Editing a minibinder against a MerR family regulator

The target, a MerR family transcriptional regulator from Actinomycetes (possibly a single domain of it): MLSISDFSFVCQLPPQTLRYYHSEGLLVPAEVDSSTGYRTYTFDQVERAMLITVLRGSGPSVKDVRRVLDEPDTGPALLQQHTAEVLRQREFQDNALSDARALLSA

The starting design, an 87-residue minibinder: EEEEEEEDEDERERQRKLLKRFLELLREEVKDIKDEKSLASVNRQIRLFEWNLKQRKRGSKNPEFWEELLKALDEIREEFEEKRRRQ

The site is largely helical. Its greasy surface includes target Phe9, Val10, Phe43, Val46, Met50, Leu51 and Val54, alongside the acidic Asp6, Asp44 and Glu47 and a loop bearing Gln12. The binder meets it with its first two helices. All structures and binding effects here come from computation, and none has been measured.

Each variant is compared with the parent sequence, meaning the best design so far. Residues belong to the binder unless marked as the target's.

Q: Is the Arg56 to Tyr variant a tighter or a looser binder than the parent sequence?

A: Looser, by prediction. From helix 2, Arg56 hydrogen bonds to the backbone of target Phe9 and Val10 and rests against target Phe9 and Gln12. Tyrosine keeps only the Phe9 bond and the Gln12 contact, although Asn52 picks up the Val10 backbone. Arginine's several hydrogen bond donors probably suit this spot better than a single hydroxyl.

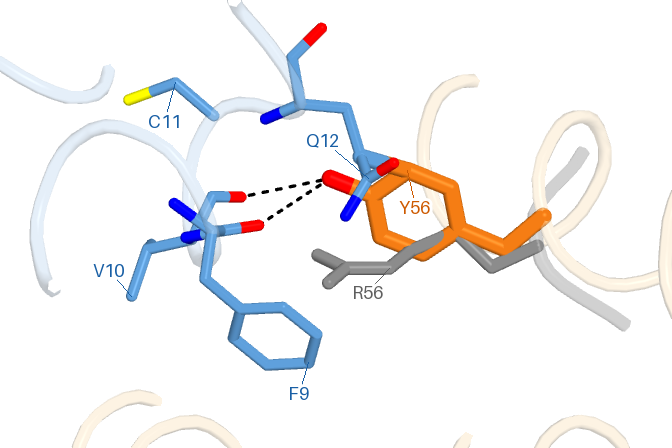
Arg56 to Tyr beside target Phe9, Val10, Cys11 and Gln12, with the old side chain gray, the new one orange and target residues blue. In every panel, a dashed line is a polar contact in that particular model; the text follows the consensus of the predictions, so the two can differ.

Q: What is the binding outcome of Asn43 to Asp?

A: Predicted binding is essentially unchanged. Neither side chain at this helix 2 position makes steady contact with the target, which likely explains why the added charge matters little. The parent sequence stays.

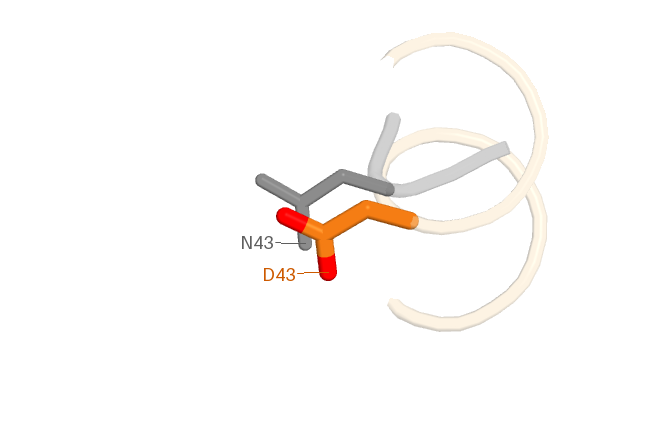
Asn43 to Asp, with no target residue near enough to be drawn.

Q: In which direction do Glu2 to Asn, Arg14 to Tyr and Leu25 to Glu push binding?

A: Nowhere much in the model, so none is adopted. Position 2, in a loop, has no lasting target contact either way. On helix 1, Tyr14 trades a salt bridge with target Asp6 for a hydrogen bond and packing against it, while Glu25 touches target Phe43 as leucine does. The edits may each be neutral, or they may offset one another.

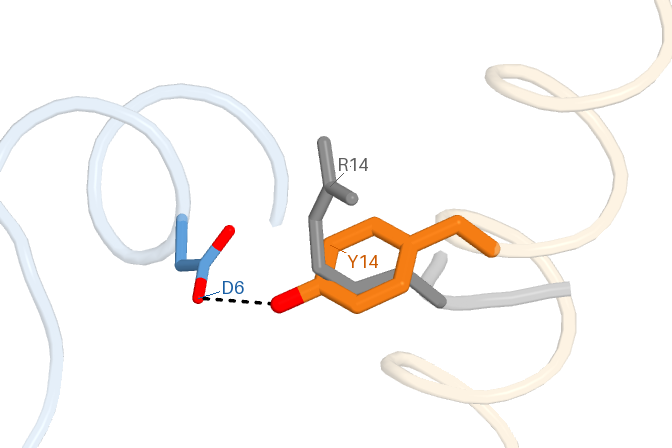
Arg14 to Tyr beside target Asp6.

Q: Do Leu18 to Met, Leu25 to Glu and Arg56 to Tyr weaken or strengthen binding?

A: They are predicted to weaken it greatly. Met18 in helix 1 extends leucine's contacts with target Asp6 and Val10 to target Leu2 and Phe9, and Glu25 still meets target Phe43. Tyr56, however, touches and hydrogen bonds to target Gln12 alone, giving up both backbone bonds. That edit is unfavorable by itself, but the larger drop here cannot be assigned to one change.

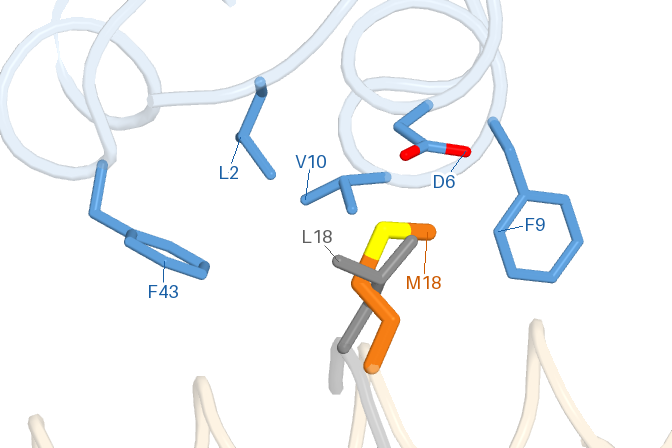
Leu18 to Met among target Leu2, Asp6, Phe9, Val10 and Phe43.

Q: Which way does binding move with Arg21 to Gln, Leu48 to Glu and Arg56 to Ala?

A: Far downward in the prediction, which cannot place the binder reliably. In the parent sequence, Arg21 lies against target Phe43, Leu48 covers target Met50 and Leu51, and Arg56 holds the target backbone. Putting a charge on a greasy patch and removing those hydrogen bond donors are both plausible costs.

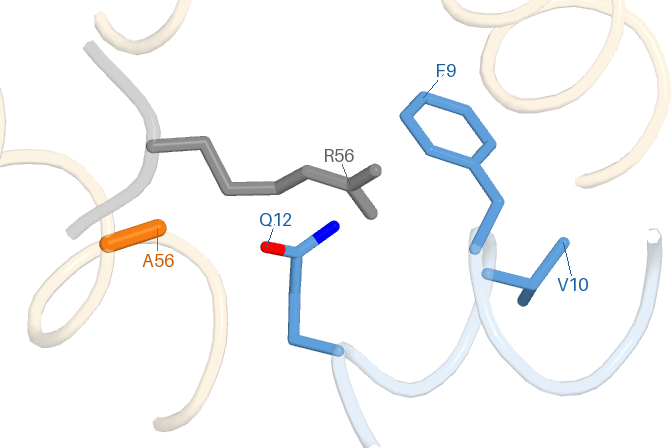
Arg56 to Ala near target Phe9, Val10 and Gln12.

Q: Does Asn52 to Arg give a tighter or a looser binder?

A: A much looser one, as modelled. Asn52 in helix 2 sits against target Met50, whereas arginine reaches to target Gln12 and bonds to its backbone. Ser41 gains a hydrogen bond to target Glu47. Meanwhile Arg56 switches to bonding with target Gln12, losing its contact with target Phe9 and both backbone bonds. The new arginine seems to displace its neighbor from a more valuable position.

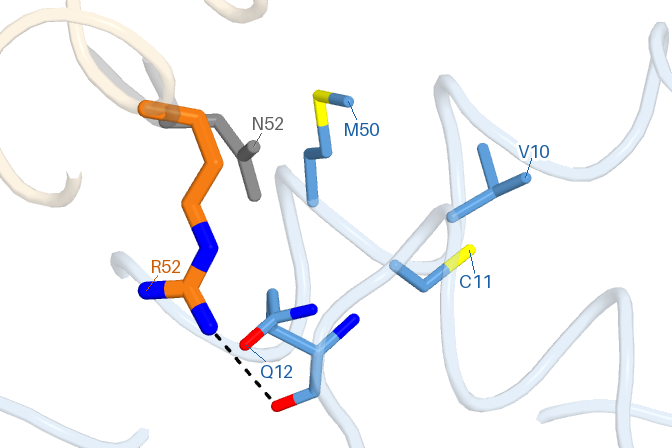
Asn52 to Arg with target Val10, Cys11, Gln12 and Met50.

Q: How does binding fare with Arg14 to Tyr, Arg44 to Lys and Gln45 to Met?

A: Computed binding is impaired. Tyr14 replaces the salt bridge to target Asp6 with a hydrogen bond. On helix 2, Lys44 preserves the salt bridge to target Glu47, and Met45 adds target Phe43 and Val46 to glutamine's contact with that glutamate. Leu19 loses touch with target Val10. With gains and losses mixed, the contacts offer no clear explanation.

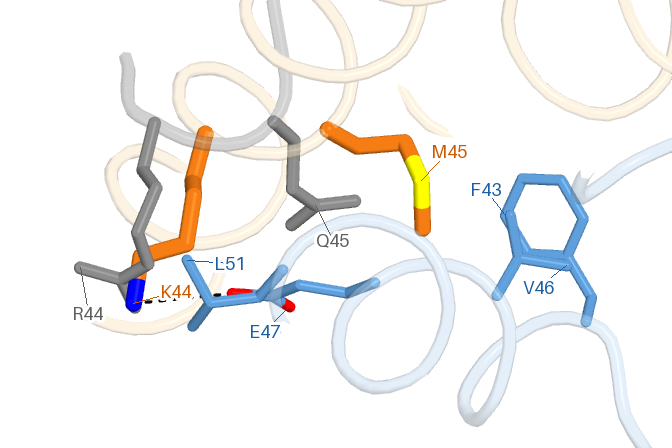
Gln45 to Met and Arg44 to Lys beside target Phe43, Val46, Glu47 and Leu51.

Q: Where do Arg14 to Gln, Arg44 to His and Arg56 to Gln push binding?

A: Steeply downward by prediction, with no dependable binding pose. These arginines supply the salt bridges to target Asp6 and Glu47 and the bonds to the backbone of target Phe9 and Val10. Their replacements are shorter and largely uncharged, so several polar anchors probably go at once.

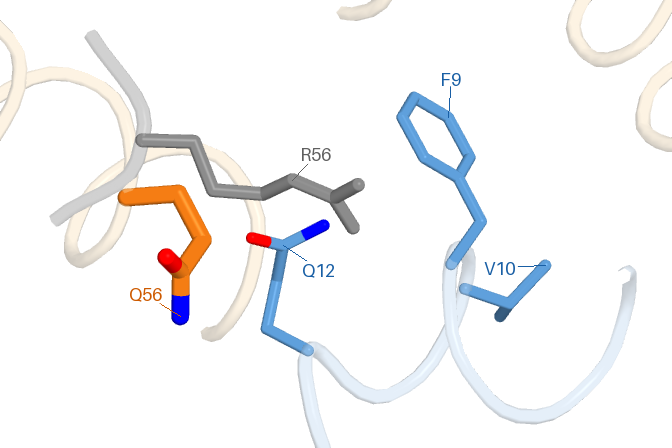
Arg56 to Gln near target Phe9, Val10 and Gln12.

Q: Do Ser41 to Gly, Leu48 to Ala and Asn52 to Arg weaken or strengthen binding?

A: They are expected to weaken it sharply, and the model settles on no convincing complex. Ser41 only grazes target Glu47, but glycine can destabilize a helix. Alanine lacks leucine's reach toward target Met50 and Leu51. Since Arg52 is already very costly alone, this variant says little about the other two edits.

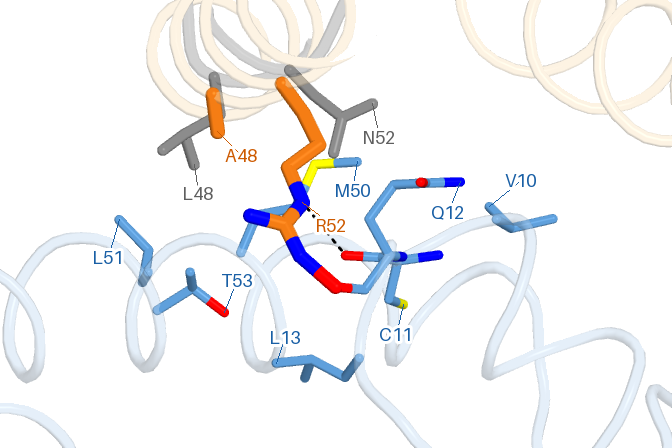
Asn52 to Arg and Leu48 to Ala near target Val10, Gln12, Met50 and Leu51.

Q: Which direction does binding take with Leu18 to Ala, Arg21 to Glu and Gln45 to His?

A: A long way down, according to a prediction that leaves the binder's placement uncertain. The original residues touch target Asp6 and Val10, target Phe43, and target Glu47, respectively. Alanine may leave a gap, and glutamate brings negative charge toward an already acidic site, but the effects cannot be separated.

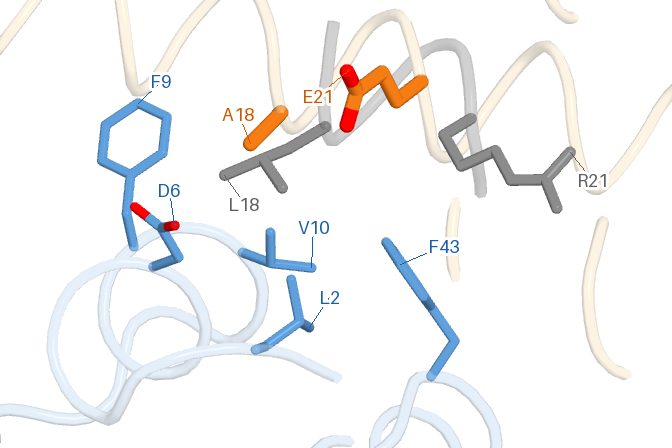
Leu18 to Ala and Arg21 to Glu near target Asp6, Val10 and Phe43.

Q: Is the variant with Arg14 to Tyr, Gln15 to Arg and Phe22 to Met tighter or looser?

A: Tighter, by prediction, and it becomes the parent sequence. All three edits lie in helix 1. Tyr14 both packs against and hydrogen bonds to target Asp6, and Arg15 takes over glutamine's place on target Phe9. Met22 keeps target Phe43 but leaves target Val46, which Phe49 now touches, while Arg56 loses its packing on target Phe9. Flexible methionine may let the helices settle better, though no edit can be credited individually.

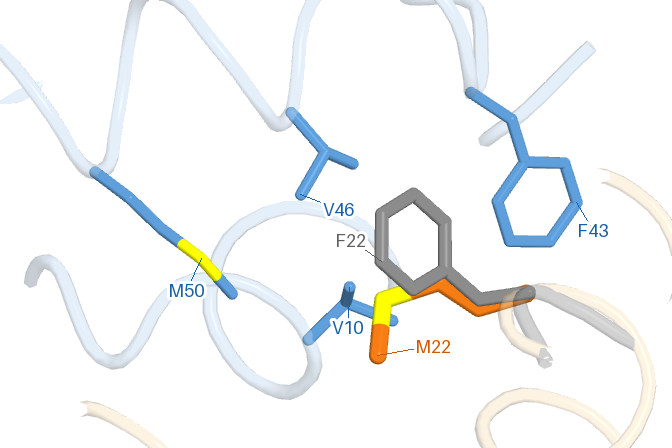
Phe22 to Met among target Val10, Phe43, Val46 and Met50.

Q: What is the binding outcome of Arg44 to His?

A: Severely impaired binding, as computed. Arg44 forms a salt bridge with target Glu47, whereas histidine merely brushes target Glu47 and Leu51. Leu48 also loses contact with that glutamate. Histidine is probably too short and too seldom charged to maintain the pairing.

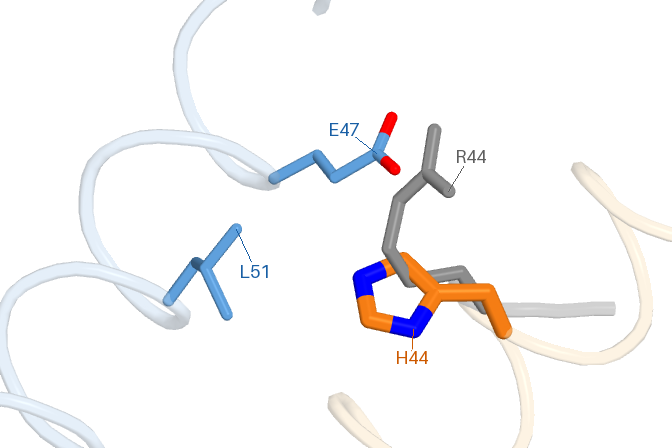
Arg44 to His beside target Glu47 and Leu51.

Q: In which direction do Leu18 to Ile, Met22 to Ile and Trp51 to Glu push binding?

A: Strongly downward in the model, with no trustworthy pose to inspect. Isoleucine branches close to the backbone and may fit poorly where Leu18 meets target Asp6 and Val10 and Met22 meets target Phe43. On helix 2, glutamate replaces the broad ring covering target Thr53 and Val54. Any of these could contribute.

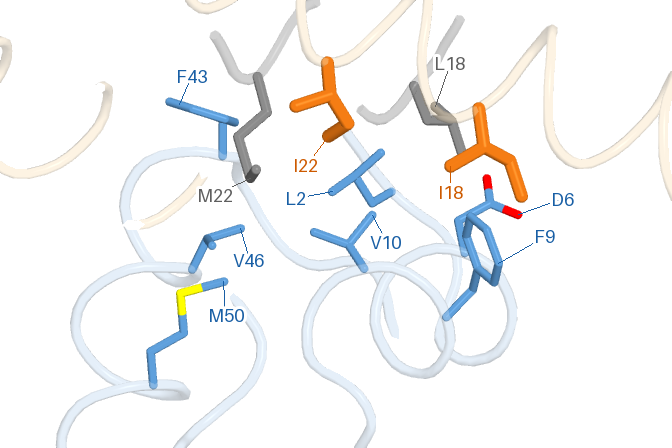
Leu18 to Ile and Met22 to Ile near target Asp6, Phe9, Val10 and Phe43.

Q: Does Arg15 to Ala weaken or strengthen binding?

A: It weakens predicted binding considerably. Alanine still touches target Phe9, and Met22 even gains target Val10, so the contacts alone do not account for the drop. A long side chain may cover the aromatic ring in a way a methyl group cannot.

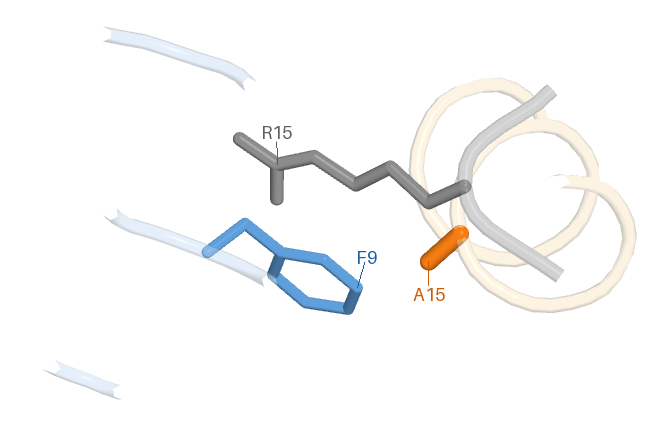
Arg15 to Ala beside target Phe9.

Q: Which way does binding move with Leu19 to Met?

A: Upward in the prediction, and Met19 joins the parent sequence. At this point Leu19 in helix 1 touches only target Phe9, while methionine reaches target Val10 too. Met22 gains target Leu2 and Val10, and Phe49 takes up target Phe43 as Arg21 leaves it. The unbranched side chain appears to help the whole hydrophobic cluster fit together.

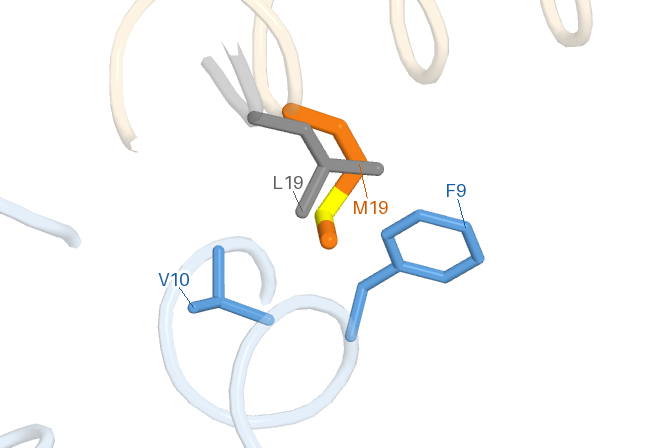
Leu19 to Met beside target Phe9 and Val10.

Q: Do Glu2 to Asn, Met19 to Leu and Leu25 to Glu make a tighter or a looser binder?

A: Looser, as modelled. Position 2 stays clear of the target, Leu19 touches target Phe9 and Val10, and Glu25 retains target Phe43. Around them, Met22 loses target Leu2, Arg21 replaces Phe49 on target Phe43, and the hydrogen bond to target Gln12 passes from Gln55 to Asn52. Undoing Met19 is the likeliest cause, since the other two edits appear in an earlier neutral variant.

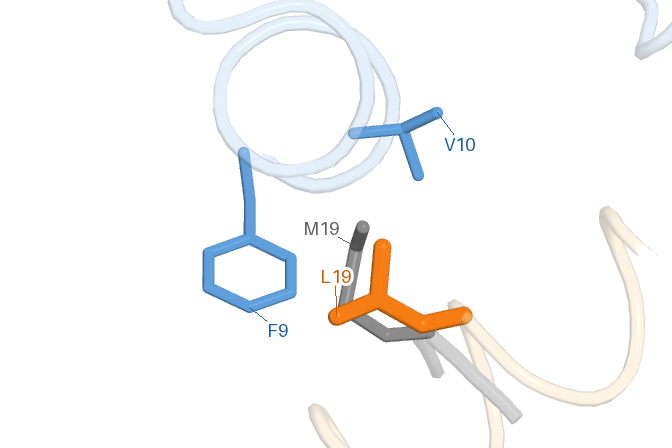
Met19 to Leu beside target Phe9 and Val10.

Q: How does binding fare with Arg15 to Lys, Leu25 to Tyr and Leu26 to Gly?

A: Predicted binding is about the same, so the parent sequence stands. Lysine, long and positive like arginine, stays on target Phe9. Tyr25 adds target Asp44 to its contact with target Phe43, while Gly26 gives up a marginal touch on that ring. Glu29 no longer sits near the like charge of target Asp44, but Met22 loses target Leu2 and Phe49 cedes target Phe43 to Arg21. The gains and losses may cancel.

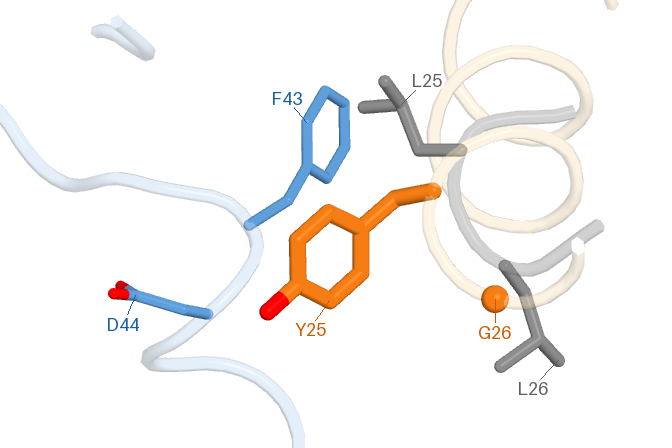
Leu25 to Tyr and Leu26 to Gly beside target Phe43 and Asp44.

The best design overall carries Arg14 to Tyr, Gln15 to Arg, Leu19 to Met and Phe22 to Met. It is predicted to bind far better than the start, with a confidently modelled interface.

Its sequence: EEEEEEEDEDEREYRRKLMKRMLELLREEVKDIKDEKSLASVNRQIRLFEWNLKQRKRGSKNPEFWEELLKALDEIREEFEEKRRRQ

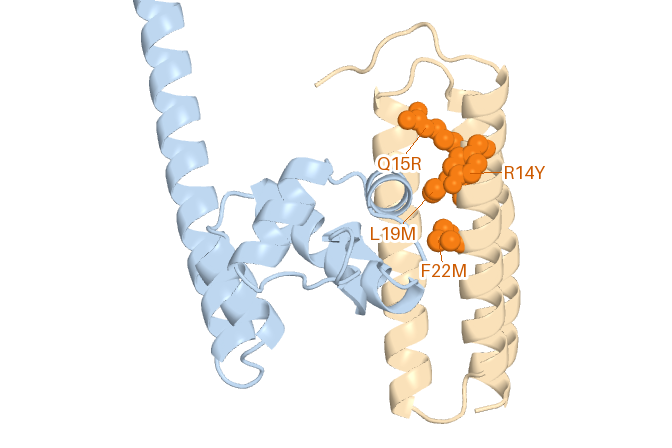
The final complex, with the target pale blue, the binder pale orange and side chains that differ from the start as orange spheres.

What does this target want? On helix 1, the predictions favor flexible hydrophobic packing around target Phe9, Val10 and Phe43, supplied by Leu18, Met19 and Met22, with the clearest evidence for Met19. They also favor a long side chain at position 15, arginine or perhaps lysine. Tyr14 is a workable partner for target Asp6, and position 25 appears tolerant.

On helix 2, they favor Arg44 paired with target Glu47, Arg56 bonded to the backbone of target Phe9 and Val10, and a compact Asn52 beside it. Leu48 and Trp51 cover the patch from target Met50 to Val54 and look worth keeping, although they are only edited in combination. The predictions argue against alanine at 15, histidine at 44, arginine at 52 and tyrosine at 56, and against any new contact that comes at the expense of an existing anchor.